# Substitutions at the interface between a nanobody and gluconokinase

The nanobody covers a mixed surface on gluconokinase from Nitrospira: a strand with backbone groups free to hydrogen-bond, helices that set aliphatic side chains among charged ones, and neighbouring loops.

Target sequence: MVILLMGIAGAGKTTIGRQLAAALGWPFCDGDAYHSPANIDKLSRGIPLTDEDRGPWLARIHAAIREWVTRRESVVLACSVLKASYRRAVLDGHRDQVRIVYLKADRRLLQQRLAQRTGHFMGEALLASQCEILEEPADALVVDAGEPATAIVGQIRAALDV

Starting nanobody sequence: QVQLVESGGGLVQPGGSLRLSCAASGFTFISYAMNWVRQPPGKGLEWVSGITLLGFDMTYADSVEGRFTIIRDNDKKMVYLQMTSLKTEDTAVYYCAREPVPGAPNILDSLSVEGQGTQVTVSS

Predicted structure:
Amino acid sequence: MVILLMGIAGAGKTTIGRQLAAALGWPFCDGDAYHSPANIDKLSRGIPLTDEDRGPWLARIHAAIREWVTRRESVVLACSVLKASYRRAVLDGHRDQVRIVYLKADRRLLQQRLAQRTGHFMGEALLASQCEILEEPADALVVDAGEPATAIVGQIRAALDV
Amino acid sequence: QVQLVESGGGLVQPGGSLRLSCAASGFTFISYAMNWVRQPPGKGLEWVSGITLLGFDMTYADSVEGRFTIIRDNDKKMVYLQMTSLKTEDTAVYYCAREPVPGAPNILDSLSVEGQGTQVTVSS
């Protein structure tokens, strides 16, 4: 089983993902690690990616999911996949083995969390771009990203019976 | 050749402040989450703090939360640990470490010490 944590930057995908993986005894995978160095450079500067930038990234995530499913491995994956088309691309042929969890946060919470980062003044442009392209999943477990991390992990485990 | 060079340690009084630095080279820095770990005198390693590769999420051990801040600068390939309100129990050698993908369920099992570390001594 793959648990796919999705949400906008600042929603807590990595924090929740690591805690969930530790509680389950599963590996944790940050989907951003599958970006090219060029994509990471753009994102770290607050520059939104284009769909052309995302293509190779989505393909690498799809390959990772396929390998985990083929080997019957259980993984917690943090990946934004904000559009339905992105989710279809990464899940192609493996939807039954993936559980989508949407960390839903209001814009005010995301702005607050992004503003608290030192060393970079994250551009409102990245947040605005992600909010603009977000297509909320209809087929996901929705959790409130404003809740404590322990409560979110407990909710996910109960809902997914893991 | 992967290199992580820690610096900025020293002797401080309780309640004091220090900023540790970690200079990274020999790998694609922006592709790794980065962590600080420490080794108190006569004890094993303990995890202190982590920051994701994009810098959007920071995590802290309970013993340091509210006192320490992890920072990364991807342009300079640097990780920092800003320490305030230091206590005698913060005395340790501090190391930075990169986090592999996928990571082990327990964060310490994923991390390896690659540098010499930097000594922090908190004493009256």

All structures and effects on binding described here are computed, not measured. Residues are numbered sequentially along each chain, without an antibody numbering scheme. Every substitution is in the binder, and each mutant is made from, and compared with, the best design so far.

## The helical patch and adjoining loops

Against the starting design, L53H is predicted to make the nanobody a poorer binder. Binder Leu53 rests against target Asp32, Ala33 and Ile40, whereas the mutant cannot be placed reliably. A flat, polar imidazole may fit this site less well than a flexible aliphatic chain.

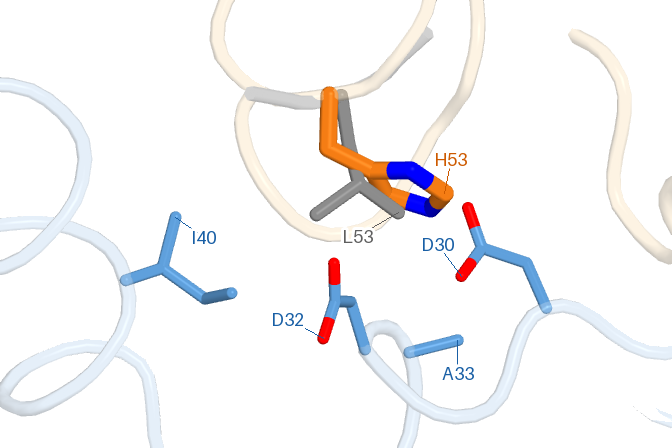
L53H overlaid on the earlier pose, with the old side chain in gray, the new one in orange and target Asp30, Asp32, Ala33 and Ile40 in blue. In every panel, a dashed line is a polar contact in that particular model; the discussion ignores those that don't recur across predictions.

The L53D mutant shows much poorer predicted binding. Its position on the target is uncertain, so the cause is inferred: aspartate offers target Ala33 and Ile40 less hydrocarbon than leucine does, and would bring negative charge close to target Asp30 and Asp32.

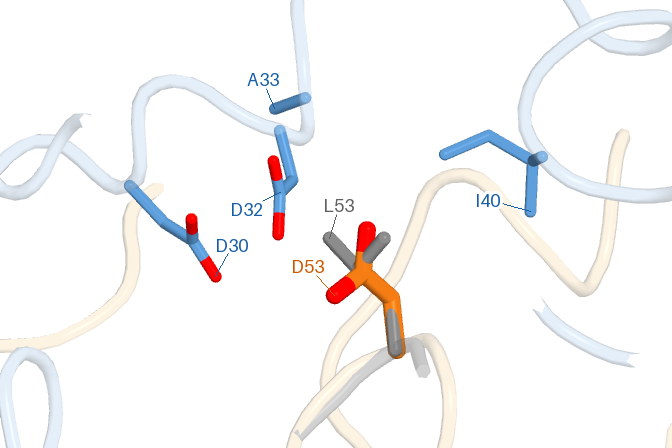
L53D overlaid on the earlier pose, beside target Asp30, Asp32, Ala33 and Ile40.

The V101G mutant is expected to be a weaker binder than the best design so far. Binder Val101 lies against target Ala33, and with glycine no dependable binding mode emerges. Removing the side chain probably gives up this nonpolar contact and may loosen the binder's long CDR3 loop.

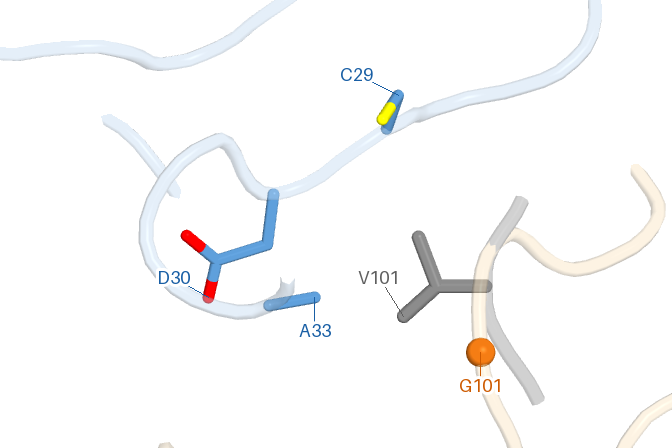
V101G with target Cys29, Asp30 and Ala33.

Together, L53Y and F56Q are predicted to leave the nanobody a far poorer binder. Binder Phe56 contacts target Ala9, Arg117 and Leu126 and makes a backbone hydrogen bond to Arg117. The mutant has no well-defined placement. Tyrosine may crowd the leucine's site while glutamine withdraws aromatic surface, but the two effects cannot be separated.

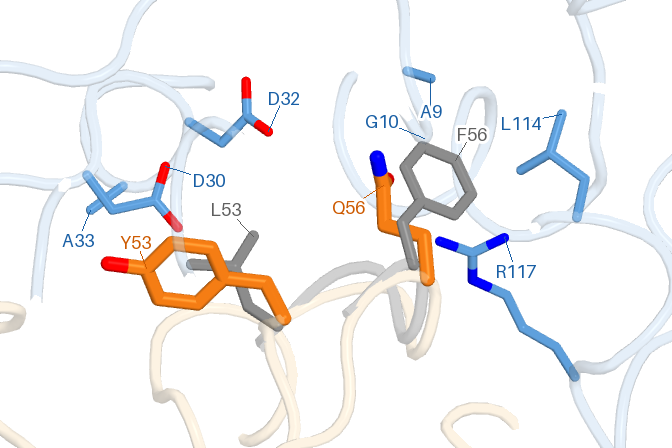
L53Y and F56Q overlaid on the earlier pose, near target Ala9, Asp30, Asp32, Ala33 and Arg117.

The double mutant F56M and P102A shows poorer computed binding. A flexible thioether replaces the ring beside target Ala9 and Leu126, and alanine removes the backbone constraint of binder Pro102, which only grazes target Pro27, Phe28 and Cys29. The resulting complex is too uncertain to show which change matters.

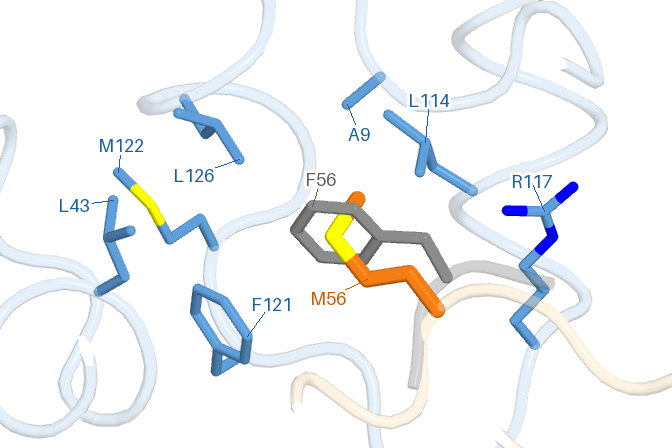
F56M among target residues including Ala9, Leu114, Arg117 and Leu126.

The D57Y mutant is modelled as a far weaker binder than the best design so far. Binder Asp57 sits against target Thr14, beside a glycine-rich target loop, and no trustworthy contacts can be assigned to the tyrosine. Its ring may be too large for the space, or the lost carboxylate may matter near target Arg117.

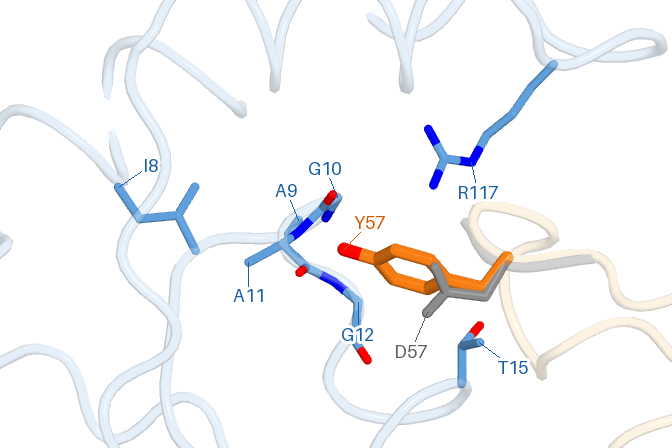
D57Y overlaid on the earlier pose, near target Ala9, Gly10, Gly12, Thr15 and Arg117.

Against the best design so far, L53P is predicted to give a poorer binder. The mutant's orientation is unresolved. Proline has less reach than leucine toward target Asp32, Ala33 and Ile40, and its ring restricts the backbone, so lost packing and a distorted CDR2 loop are both plausible causes.

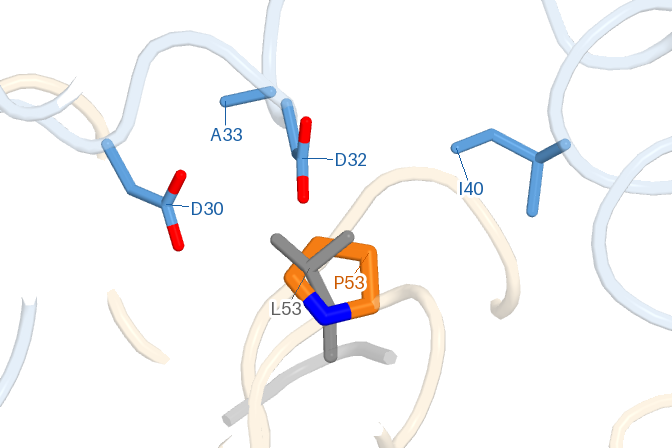
L53P with target Asp30, Asp32, Ala33 and Ile40.

The mutant carrying L53M and M58R shows much poorer predicted binding. Binder Met58 lies along target Arg117, so arginine at this position could set like charges side by side. This remains conjecture, because the mutant docks in no reliable way and the side chain facing target Ala33 and Ile40 changes too.

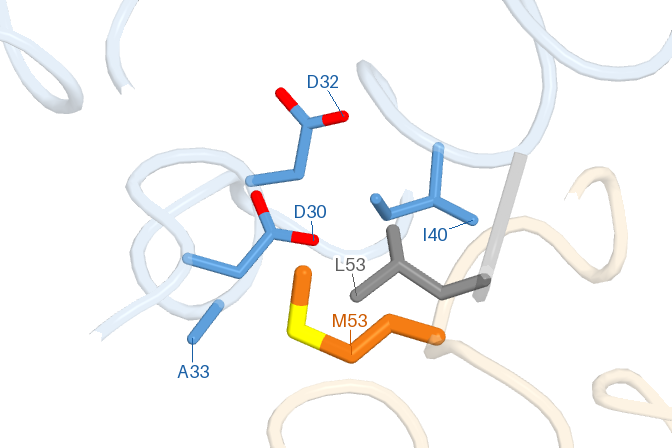
L53M with target Asp30, Asp32, Ala33 and Ile40.

## The margins of the site and the surface near target Arg117

The T59W mutant is expected to bind about as well as the best design so far. Binder Thr59 makes only glancing contact with target Thr15 and Arg18, while tryptophan settles against target Thr14 and Arg18. The added contact brings no clear predicted benefit, and the substitution is not carried forward.

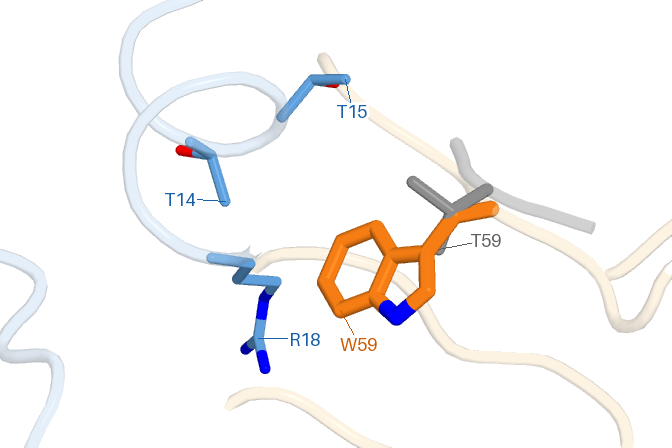
T59W with target Thr14, Thr15 and Arg18.

P105V is predicted to leave the nanobody a poorer binder. Binder Pro105 fits against the target loop at Gly25 and Trp26, but the valine mutant cannot be located with confidence. Both side chains are small and nonpolar, which suggests that the shape or rigidity of the proline ring is what counts.

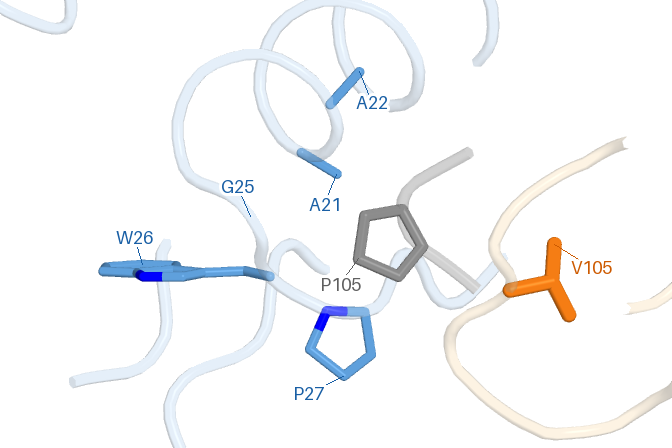
P105V overlaid on the earlier pose, beside target Ala21, Ala22, Gly25, Trp26 and Pro27.

The F56L mutant shows poorer computed binding. Leucine is still hydrophobic, but it lacks the flat ring that meets target Ala9, Arg117 and Leu126. Its branched shape may sit awkwardly here, although the modelled complex is too doubtful to confirm this.

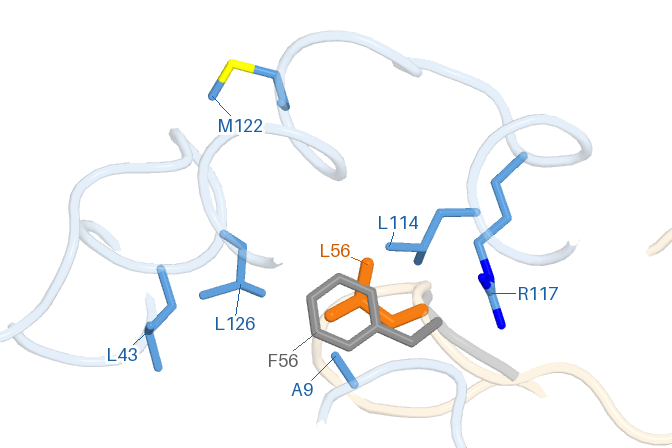
F56L among target residues including Ala9, Leu114, Arg117 and Leu126.

The F56D mutant is essentially no different from the best design so far in predicted binding. Binder Asp56 keeps the backbone hydrogen bond to target Arg117, but loses the ring's packing and approaches the like charge of target Asp32. Elsewhere, binder Val101 gains contact with target Tyr34. These contacts do not explain why aspartate is tolerated when leucine is not. The starting design is retained.

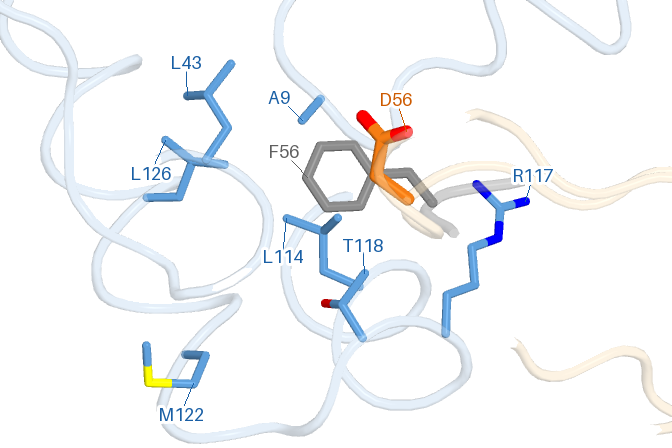
F56D among target residues including Ala9, Arg117, Thr118 and Leu126.

## The strand edge and CDR3

Against the best design so far, G103T is predicted to make the nanobody a far better binder. At binder position 103, glycine and threonine both form a main-chain hydrogen bond with the backbone of target Phe28, so the contacts alone do not account for the gain. Threonine is β-branched and favors extended conformations, and may hold the loop ready to pair with the strand. G103T is carried forward.

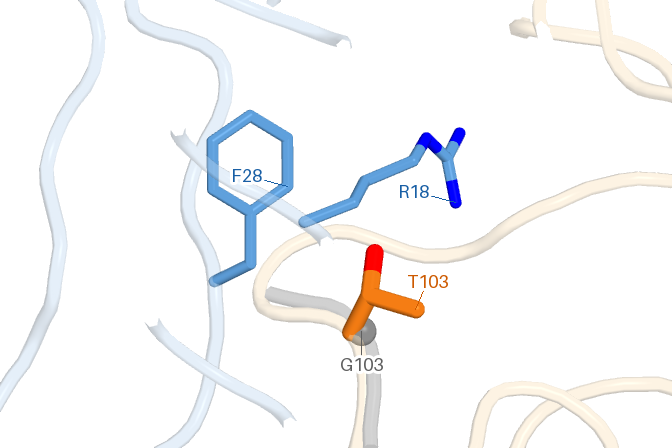
G103T with target Arg18 and Phe28.

On this background, the P102I mutant shows better predicted binding. Where proline only skims the target, binder Ile102 packs against target Cys29 and Trp68, and this hydrophobic contact is a likely source of the gain. Binder Val101 trades contact with target Cys29 for Tyr34, binder Thr103 adds a side-chain hydrogen bond to the backbone of target Phe28, and binder Ile30 reaches target Asp41. P102I is kept alongside G103T.

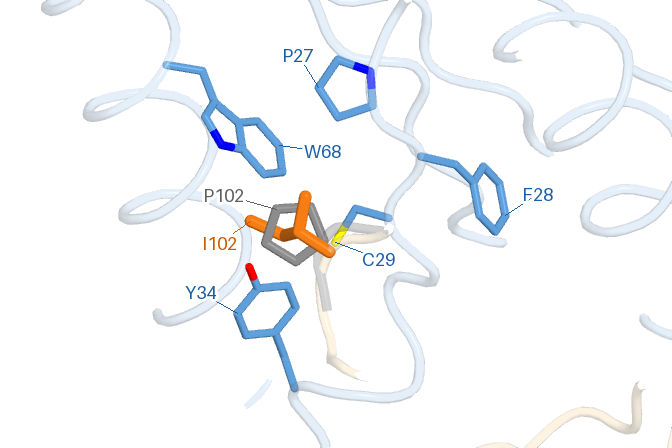
P102I with target Pro27, Phe28, Cys29, Tyr34 and Trp68.

The mutant combining V101M and P105I is computed to be a far weaker binder than the best design so far. Binder Met101 still meets target Ala33 and Tyr34, and binder Ile105 still meets target Gly25 and Trp26. Target Arg117 gains a backbone hydrogen bond from binder Gly55 and contact with binder Phe56, while binder Leu54 leaves target Asp32. Little here explains so large a loss. Replacing both valine and proline may make CDR3 more mobile, and neither change is kept.

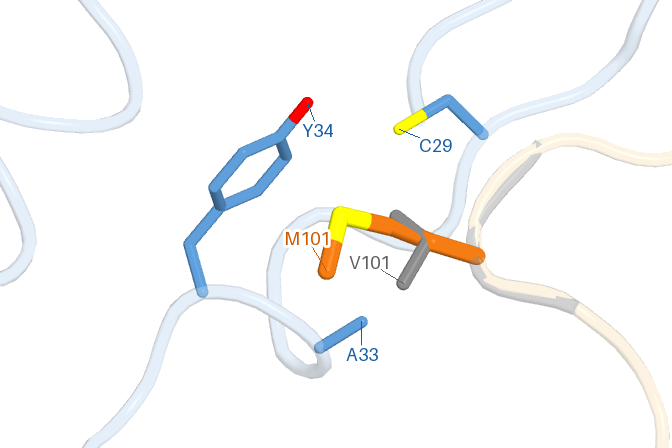
V101M with target Cys29, Ala33 and Tyr34.

## The helix at target Ile40 and the polar contacts

Together, T28V and L54F are predicted to leave the nanobody a much poorer binder. Binder Val28 touches target Pro37 as threonine does, and binder Phe54 keeps leucine's partners, target Asp32, Ile40 and Leu43. However, binder Ile30 loses target Pro37 and binder Leu53 loses target Asp32. The larger ring may displace its neighbours, though a contribution from T28V cannot be excluded. The pair is dropped.

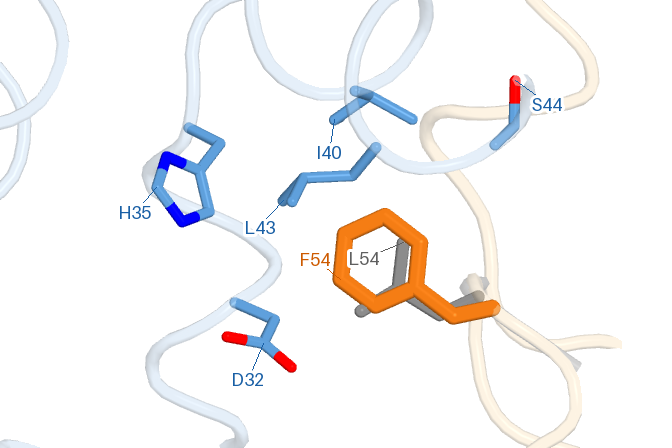
L54F with target Asp32, His35, Ile40, Leu43 and Ser44.

The double mutant L53R and M58D shows better modelled binding. Binder Arg53 preserves leucine's packing against target Asp32, Ala33 and Ile40 and adds a salt bridge to target Asp30. Binder Asp58 lies against target Arg117 as methionine does, and takes over a salt bridge to it from binder Asp57. Binder Leu54 shifts from target Asp32 to Ser44. Complementary charge probably underlies the gain, although neither substitution is tested alone. Both are carried forward.

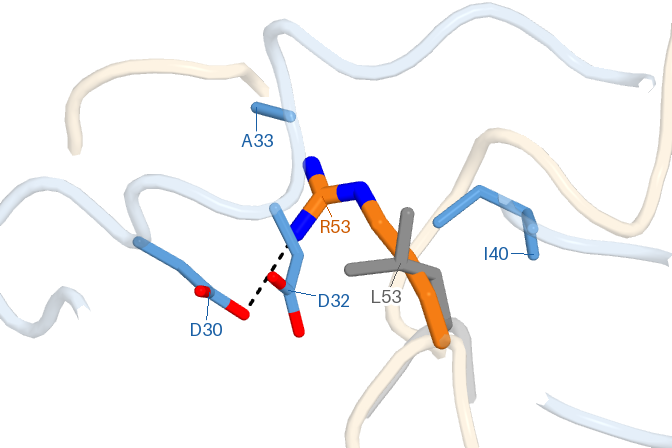
L53R with target Asp30, Asp32, Ala33 and Ile40.

The T103Q mutant is expected to be a weaker binder than the best design so far. Binder Gln103 keeps the main-chain pairing with target Phe28 and leans against that residue, but threonine's side-chain hydrogen bond is lost. Binder Asp58 also ceases to pack against target Arg117. A short, β-branched side chain with a hydroxyl seems better suited to the strand edge, and threonine stays.

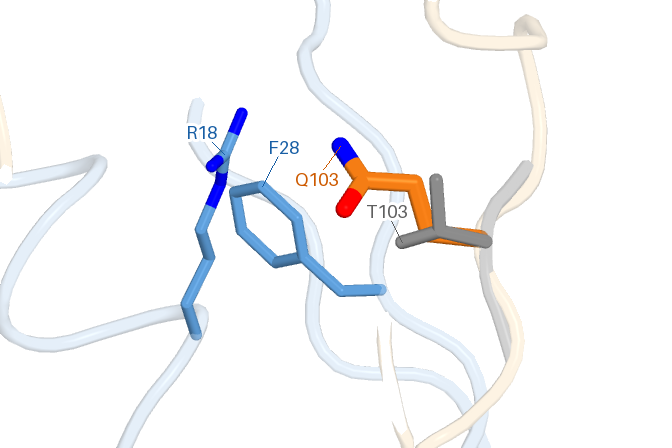
T103Q with target Arg18 and Phe28.

## The interface as a whole

The best design overall carries L53R, M58D, P102I and G103T. It is predicted to bind far better than the starting nanobody, and its interface is modelled with confidence.

Final nanobody sequence: QVQLVESGGGLVQPGGSLRLSCAASGFTFISYAMNWVRQPPGKGLEWVSGITRLGFDDTYADSVEGRFTIIRDNDKKMVYLQMTSLKTEDTAVYYCAREPVITAPNILDSLSVEGQGTQVTVSS

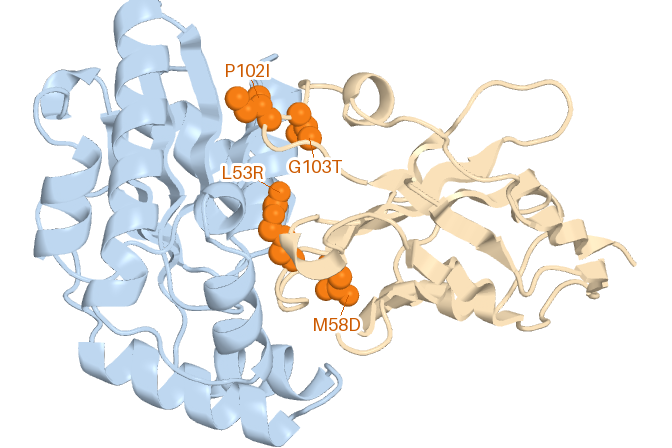
The whole final complex, with the target in pale blue, the binder in pale orange and the side chains that differ from the start as orange spheres.

The predictions favor a binder whose CDR3 pairs with the target strand and covers the nonpolar surface around it. Threonine at binder position 103 hydrogen-bonds to the backbone of target Phe28, and isoleucine at 102 reaches target Cys29 and Trp68. On either side, binder Val101 covers target Ala33 and Tyr34, and binder Pro105 fits against target Gly25 and Trp26.

They also favor complementary charges around an aliphatic patch. Binder Arg53 and Asp58, supported as a pair, meet target Asp30 and Arg117, while binder Ile30 and Leu54 cover the helix around target Ile40. Binder Asp57 hydrogen-bonds to target Thr14. Binder Asp75 and Glu99 form salt bridges with target Arg45 and Arg18, respectively, although no mutant tests their importance.

On the binder, the predictions disfavor aspartate, histidine or proline at 53, tyrosine at 57, glycine at 101, glutamine in place of threonine at 103, and valine at 105. Position 56 accepts phenylalanine or aspartate but fares worse with leucine, so hydrophobicity alone is a poor guide there. Added bulk is equally unreliable: tryptophan at 59 brings no predicted gain, and the double mutants with phenylalanine at 54 or methionine at 101 are expected to bind far more weakly, even though those side chains keep the same partners.